# Nanobody design against a DUF721 domain-containing protein

The target was a DUF721 domain-containing protein from the Parcubacteria group.

Target sequence: MLMKDFDTLGAIIGRGNMKRGLGLQVEAAMVLEYCKELLVKEWPEEIAQQIRPVSVSNKILKLASKNSQLLAEMRFKETDLIEAINLKFGVEHINKIQFILI

Starting nanobody, numbered sequentially along the chain: DVQLVESGGGLVQPGGSLRLSCAASGDVSRINYMGWYRQAPGKQRELVATINTRGVAFYADSVKGRFTISRDNAKNTVYLQMNSLRPEDTAVYYCNAYTGGFTVTPENYWGQGTLVTVSS

In silico complex, binder last:
């Protein structure tokens, strides 16, 4: 009981009114915010700002940019980004990235 | 640590050209991006151009089509060709080296800066 509450509390602390469920439930917004943190680790901030994490649904992360060259660079980093996200949020939380030119 | 040595600044008339160079030494294996930022009096430092080890370049909108960044990986040196210079390009240009990655703490290394003045 207490250990399950700590897992749920961890999710609540990270987002406040997170899901009331049990276990390690992750909201899309937590993944999107962490993705933003990872982007500024990989790229200088001025470049990372051109990439917008849009949504997470069905284990698919959508990333958008007006810069087609930057999207091509991100395809080279797709596996590394997925691995970094899954290290934080659990096995196979994300398994694909869609790159959207806007 | 990474050391950056810049050169190539100076005074030039509007419409003129200058070429900046920046050589990196030291722990260069972790550098992902090299390039230039600039700072005009009373303004914040801004990215001008940067290039990665694969030769992919990114430019500020204000310099696209006028400035070209290139890289010589064997010399760990980048060059900024600045054409069609305008008075608003007047600034101190700082070489930057960026060491980053999803699993590391990013670091920025800076040169001492070189002044570019565009004035008639």

All structures and effects described here came from computational prediction, and real binding may differ.

## CDR3 along the target's K41 and E42

In round 1, adding G to A at position 100 was predicted to weaken binding, so the starting nanobody remained the template, the best design so far. G100 in CDR3 had only grazed the target's K41 and E42. Alanine packed against E42, but the binder lost hydrogen bonds from Y98 to the backbone of K41 and from the backbone of F102 to E42. Even a methyl group apparently disturbed the seating of the loop.

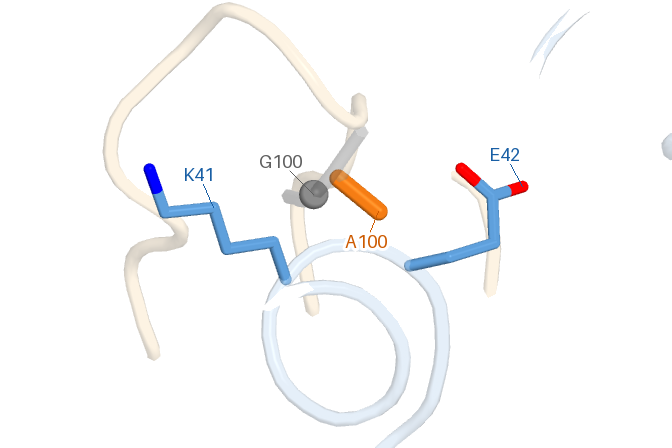
G to A at position 100 beside target K41 and E42, with the old side chain gray, the new one orange and target residues blue. Only one of the repeated predictions is pictured each time, with dashes for its possible hydrogen bonds; some don't hold up in repeat predictions, and the text doesn't count them.

Round 2 considered P to D at position 106, which lowered the predicted affinity and was dropped. The proline had rested against the target's K41, whereas aspartate merely brushed V40 and K41, and the binder's F102 lost its backbone hydrogen bond to E42. An acid near a lysine might have seemed attractive, but no salt bridge formed to replace the packing.

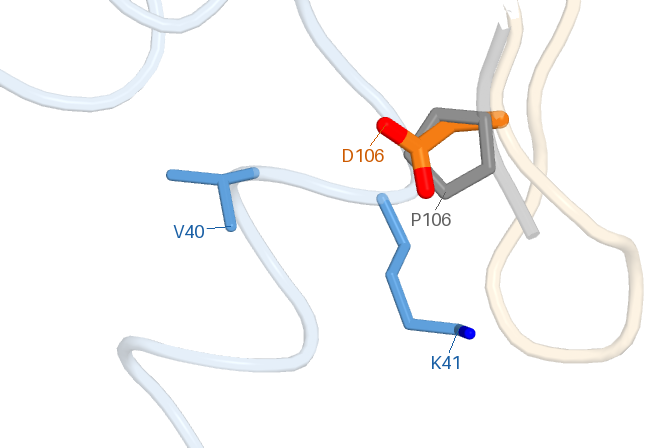
P to D at position 106, with target V40 and K41.

For the round 3 variant, F to L at position 102, expected binding was on par with the template, which kept its phenylalanine. F102 lay against the target's L38, E42, W43, K77, D80 and L81. Leucine no longer reached W43 or K77, but preserved the other contacts and the backbone hydrogen bond to E42. A large hydrophobic side chain seemed sufficient here, even without a ring.

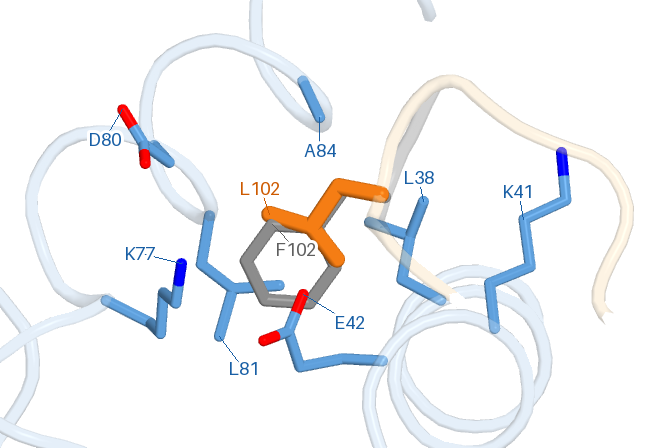
F to L at position 102, with target L38, K41, E42, K77, D80, L81 and A84.

When G to Y at position 101 was tested in round 4, it came out far behind the template in predicted binding and was discarded. G101 had made a backbone-to-backbone hydrogen bond with the target's K41. With tyrosine, the nanobody could not be placed reliably on the target. Glycine fits tight spaces and adopts backbone angles that other residues resist, and either property may have mattered.

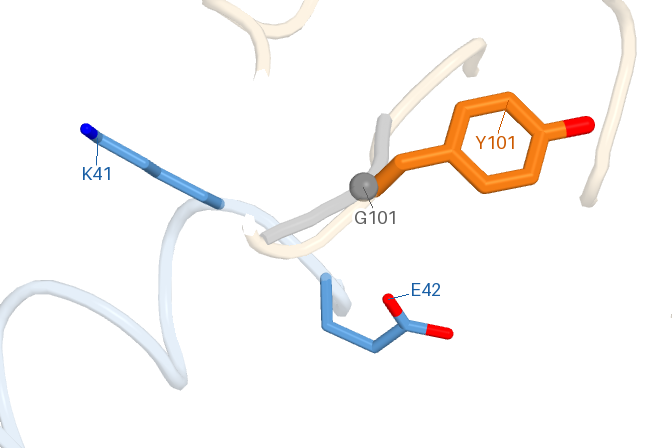
G to Y at position 101, with target K41 and E42.

## CDR1 and CDR3 around the target's E42 to P44

In terms of predicted binding, S to replace N at position 32 made the round 5 binder superior, and it became the template. N32 in CDR1 had lain just within reach of the target's E42, and serine made no consistent target contact. The contacts did not explain the gain, though an effect on the shape of CDR1 was possible.

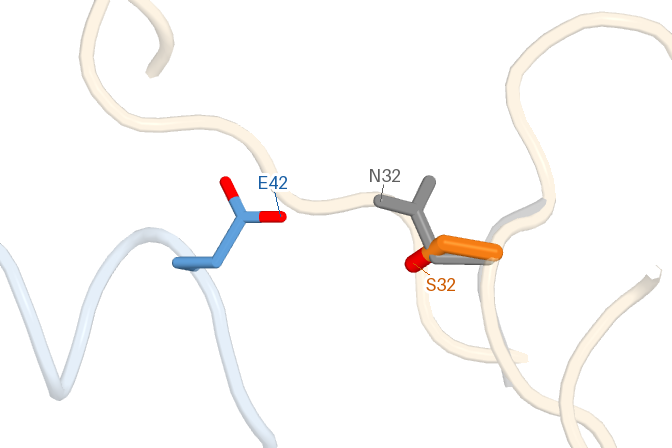
N to S at position 32, with target E42.

Round 6 combined Y to K at position 98, G to E at position 100 and G to F at position 101. Together they sharply lowered predicted affinity and were rejected. Y98 had packed on the target's W43 and P44 and hydrogen-bonded to the backbone of V40, K41 and W43. Lysine kept only the bond to K41 and leaned on E42. F101 also packed on E42, without glycine's backbone bond, while E100 scarcely reached the target's K77. The binder's Y33 left P44, and its framework Y37 moved from E46 to P44. The whole pose seemed to have shifted, and no single mutation could be blamed.

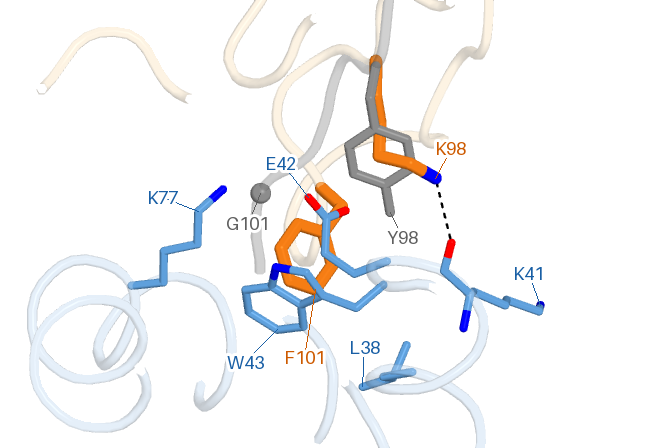
Y to K at position 98 and G to F at position 101, with the old binder laid onto the new pose beside target L38, K41, E42, W43 and K77.

Adding G to F at position 101 alone, in round 7, was expected to make binding much weaker, and the template stood. The backbone hydrogen bond to the target's K41 survived, so the contacts did not account for the loss. As with tyrosine, a bulky side chain may have strained a loop that depended on glycine.

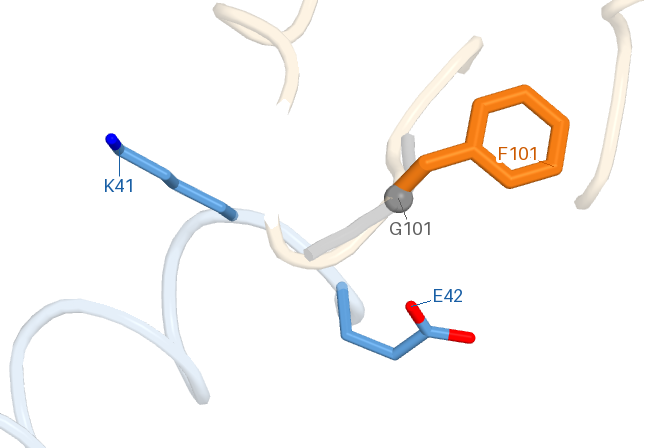
G to F at position 101, with target K41 and E42.

Round 8 considered Y to W at position 33, T to N at position 50 and V to I at position 104. Predicted affinity rose, and all three entered the template. Y33 had hydrogen-bonded to the target's W43 and packed on W43 and P44. Tryptophan gave up the bond but spread over I47 and L70 as well. N50 in CDR2 packed on the target's I47 as threonine had, and I104, like valine, only skimmed K41. Elsewhere, the binder's F58 gained the target's Q50, and F102 lost W43. Broader coverage of a hydrophobic patch by the indole was a plausible explanation, but this round did not isolate it.

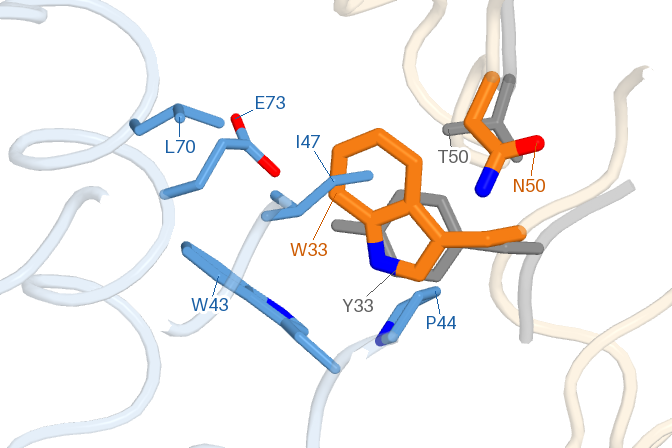
Y to W at position 33 and T to N at position 50, with target W43, P44, I47, L70 and E73.

For the round 9 variant, with G to N at position 100, G to E at position 101 and F to S at position 102, expected binding was far weaker than the template's, and none was kept. N100 stayed marginally in touch with the target's K41 and E42, but neither E101 nor S102 held a lasting contact. Both the backbone bond to K41 and the phenylalanine's packing around L38 and L81 were gone, which probably left this stretch of CDR3 unanchored.

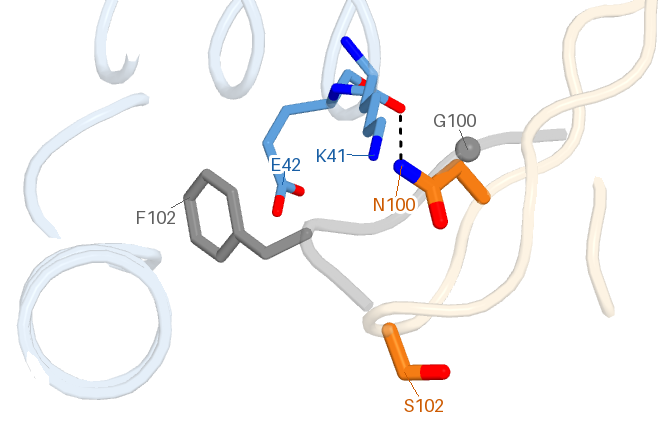
F to S at position 102 and G to N at position 100, with the old binder laid onto the new pose beside target K41 and E42.

When round 10 tested S to F at position 29, W to H at position 33 and Y to F at position 98, the variant came out level with the template in predicted binding and did not replace it. Position 29 in CDR1 had no regular target contact with either residue. The smaller H33 kept the target's W43 and P44 but lost I47 and L70. F98, lacking a hydroxyl, made none of tyrosine's hydrogen bonds yet packed along K41 through P44. The binder's V56 gained Q69, and F58 traded Q50 for W43. The bonds from Y98 thus looked dispensable, although gains and losses might have cancelled.

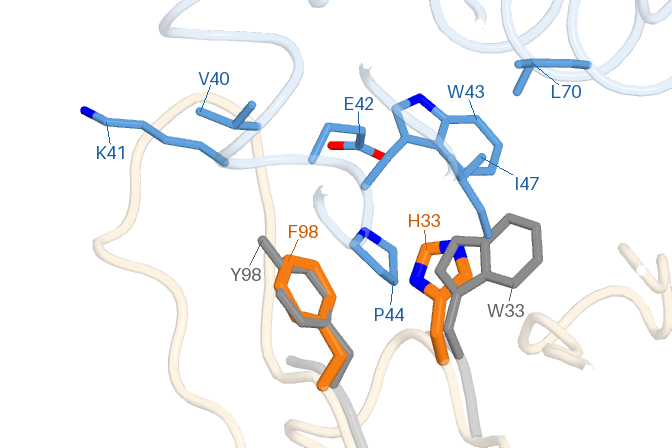
Y to F at position 98 and W to H at position 33, with target V40, K41, E42, W43, P44, I47 and L70.

## CDR2, CDR3 and the target's flanking helices

In terms of predicted binding, R to F at position 54 with F to Y at position 102 made the round 11 binder far inferior, and both were set aside. R54 in CDR2 had formed a salt bridge with the target's E73 and packed on F76. The variant had no dependable placement on the target. Phenylalanine could not supply the charge, and tyrosine may have pushed a hydroxyl into the site near L38 and L81, but their effects could not be separated.

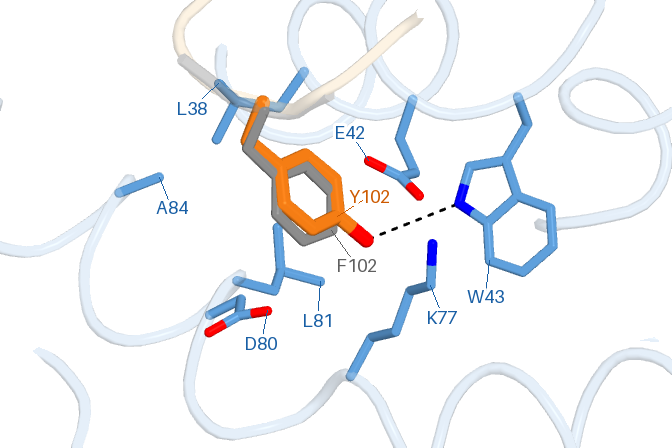
F to Y at position 102, with target L38, E42, W43, K77, D80, L81 and A84.

Round 12 paired S to K at position 32 with F to V at position 102. The pair greatly lowered predicted affinity and was abandoned. S32 had sat at the fringe of the target's E42 in this template, with F102 packed against L38, L81 and their neighbors. Again no trustworthy arrangement of the complex emerged. Valine may have been too short for a site that accepted leucine, or lysine may have crowded the loops near E42.

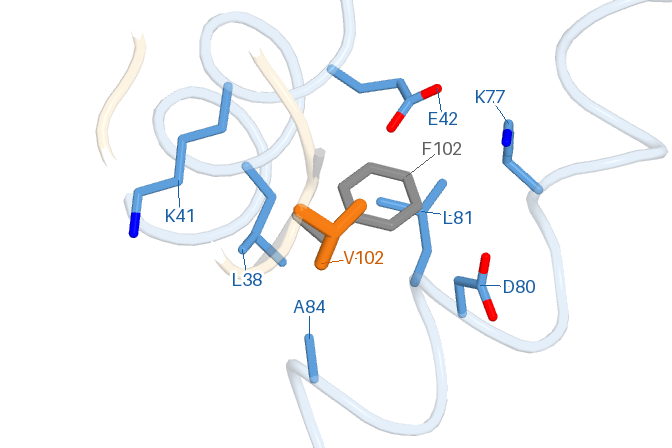
F to V at position 102, with target L38, K41, E42, K77, D80, L81 and A84.

Adding Y to L at position 98 in round 13 was predicted to weaken binding, so tyrosine stayed. Leucine still packed on the target's W43 and P44 but made no hydrogen bonds to the target backbone. The binder's N50 gained P44 and V56 gained Q69, while F58 lost Q50. Since the phenylalanine variant had also lacked those bonds and held level, the missing aromatic ring was the likelier cause.

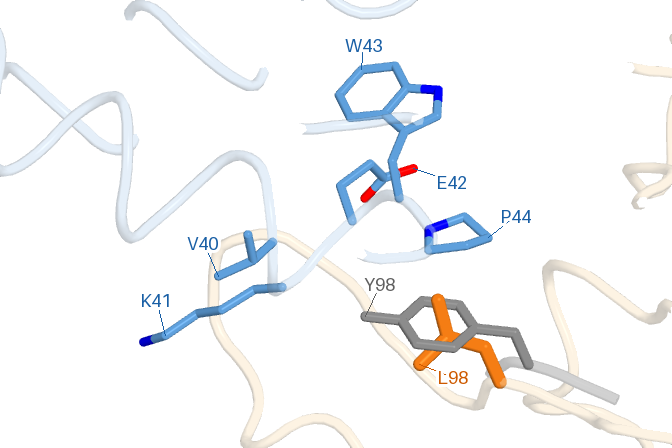
Y to L at position 98, with target V40, K41, E42, W43 and P44.

Round 14 considered P to Q at position 106, which neither raised nor lowered predicted affinity, and proline was retained. Glutamine packed on the target's K41 as proline had, and the binder's V56 picked up Q69. Together with the aspartate result, this suggested that contact with K41 mattered more than proline's rigidity.

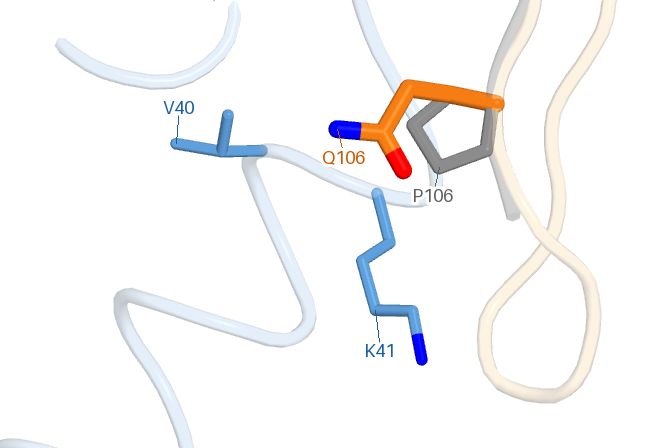
P to Q at position 106, with target V40 and K41.

For the round 15 variant, with R to H at position 54, Y to M at position 98 and F to D at position 102, expected binding fell far below the template's, and it went no further. H54 and D102 had no stable target contacts, so the salt bridge to E73 and the packing around L38 and L81 disappeared. M98 touched the target's W43 and P44 without tyrosine's hydrogen bonds. The binder also lost the bonds from N52 to E73 and from G101 to K41, and the contact of F58 with Q50. A new bond from W33 to the E42 backbone and packing of N50 on P44 evidently could not compensate for disruption on both flanks.

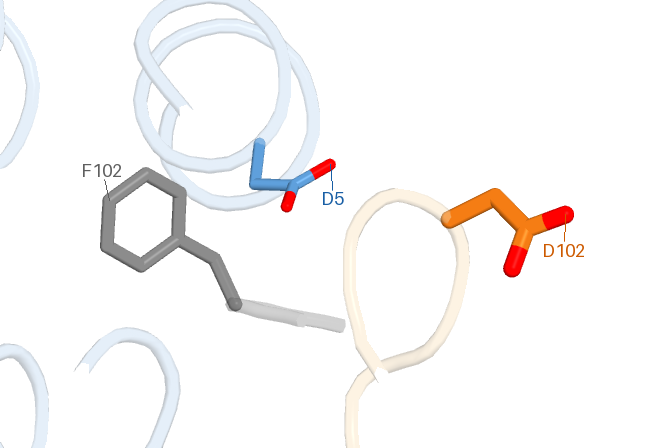
F to D at position 102, with the old binder laid onto the new pose and target D5 drawn.

## The target's W43, P44 and I47 patch

When round 16 tested W to Y at position 33 with G to Q at position 101, the variant came out far behind in predicted binding, leaving the template unchanged. W33 had covered the target's W43, P44, I47 and L70, and G101 had bonded to K41, but the variant's position on the target was too uncertain to interpret. Earlier templates had accommodated Y33, whereas every variant lacking G101 had fared badly, so glutamine was the stronger suspect.

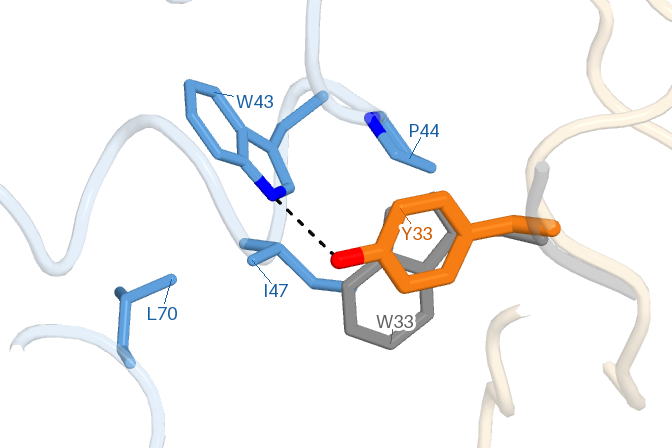
W to Y at position 33, with target W43, P44, I47 and L70.

In terms of predicted binding, N to A at position 50 with Y to F at position 98 made the round 17 binder superior, and it became the template. N50 had packed on the target's I47, which alanine only lightly touched. F98 gave up tyrosine's hydrogen bonds, kept W43 and P44, and added packing on E42. Removing polar groups beside a hydrophobic patch may have reduced the cost of shedding water, though neither mutation was tested alone.

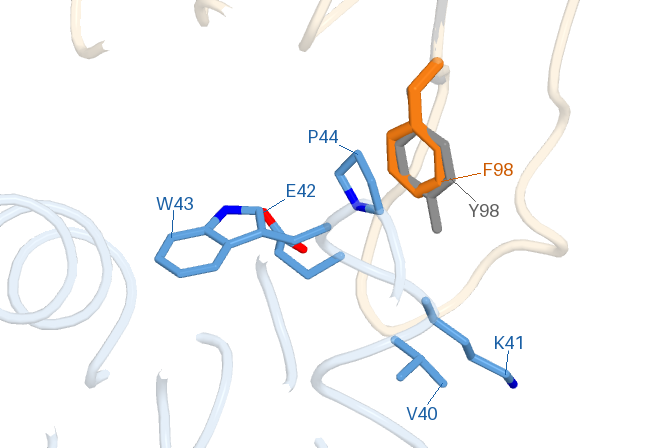
Y to F at position 98, with target V40, K41, E42, W43 and P44.

Round 18 introduced F to K at position 98. It steeply lowered predicted affinity, and phenylalanine was kept. Lysine still lay on the target's W43 and P44 and hydrogen-bonded to the V40 backbone, but it lost the packing on E42. The binder's W33 lost L70, F58 swapped Q50 for L70, and F102 lost its backbone bond to E42. A flexible, charged chain appeared to be a poor substitute for a flat ring.

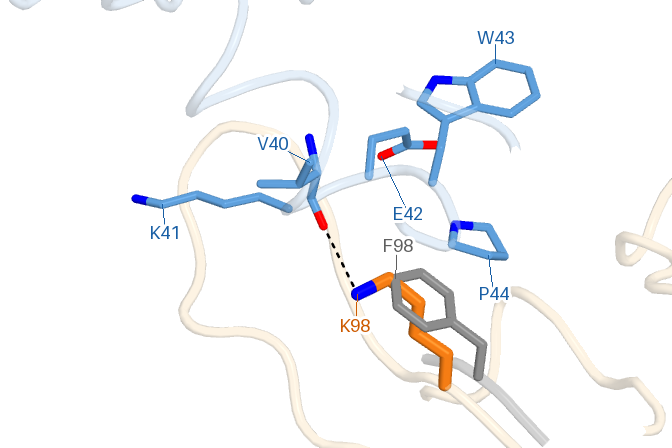
F to K at position 98, with target V40, K41, E42, W43 and P44.

## What the target wanted from a binder

The best design came from round 17, with a confidently modelled interface and far better predicted binding than the start. Its net mutations were N to S at position 32, Y to W at position 33, T to A at position 50, Y to F at position 98 and V to I at position 104.

Final sequence: DVQLVESGGGLVQPGGSLRLSCAASGDVSRISWMGWYRQAPGKQRELVAAINTRGVAFYADSVKGRFTISRDNAKNTVYLQMNSLRPEDTAVYYCNAFTGGFTITPENYWGQGTLVTVSS

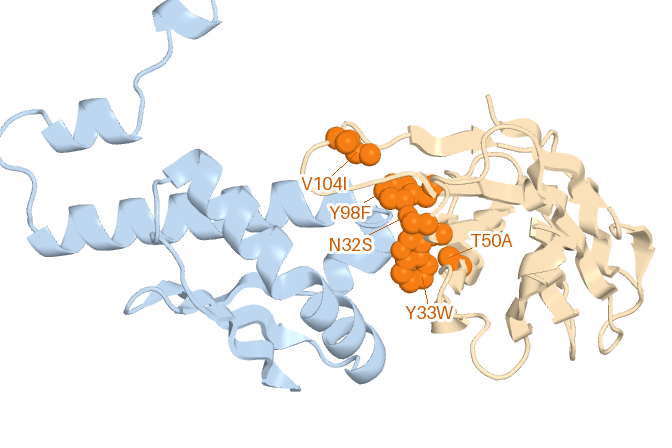
The final complex, with the target pale blue, the binder pale orange and side chains that differ from the start as orange spheres.

The predictions favored aromatic rings over the target's W43 and P44, with binder F98 reaching E42 and W33 extending to I47 and L70. Small residues at binder positions 32 and 50 accompanied them. Along the target's K41 and E42, they favored glycine at positions 100 and, especially, 101, and a residue at 106 that packed on K41, as proline and glutamine did. Position 102 suited phenylalanine or leucine against the target's L38 and L81.

The best design also kept binder N52 and R54 paired with the target's E73, Y37 bonded to E46, and L47, V56 and F58 packed around them, although none of these was tested individually.

The predictions argued against replacing G101, placing leucine or lysine at 98, and using aspartate at 106. Variants that lost R54, or put a short or polar residue at 102, also fared badly, though always alongside other mutations.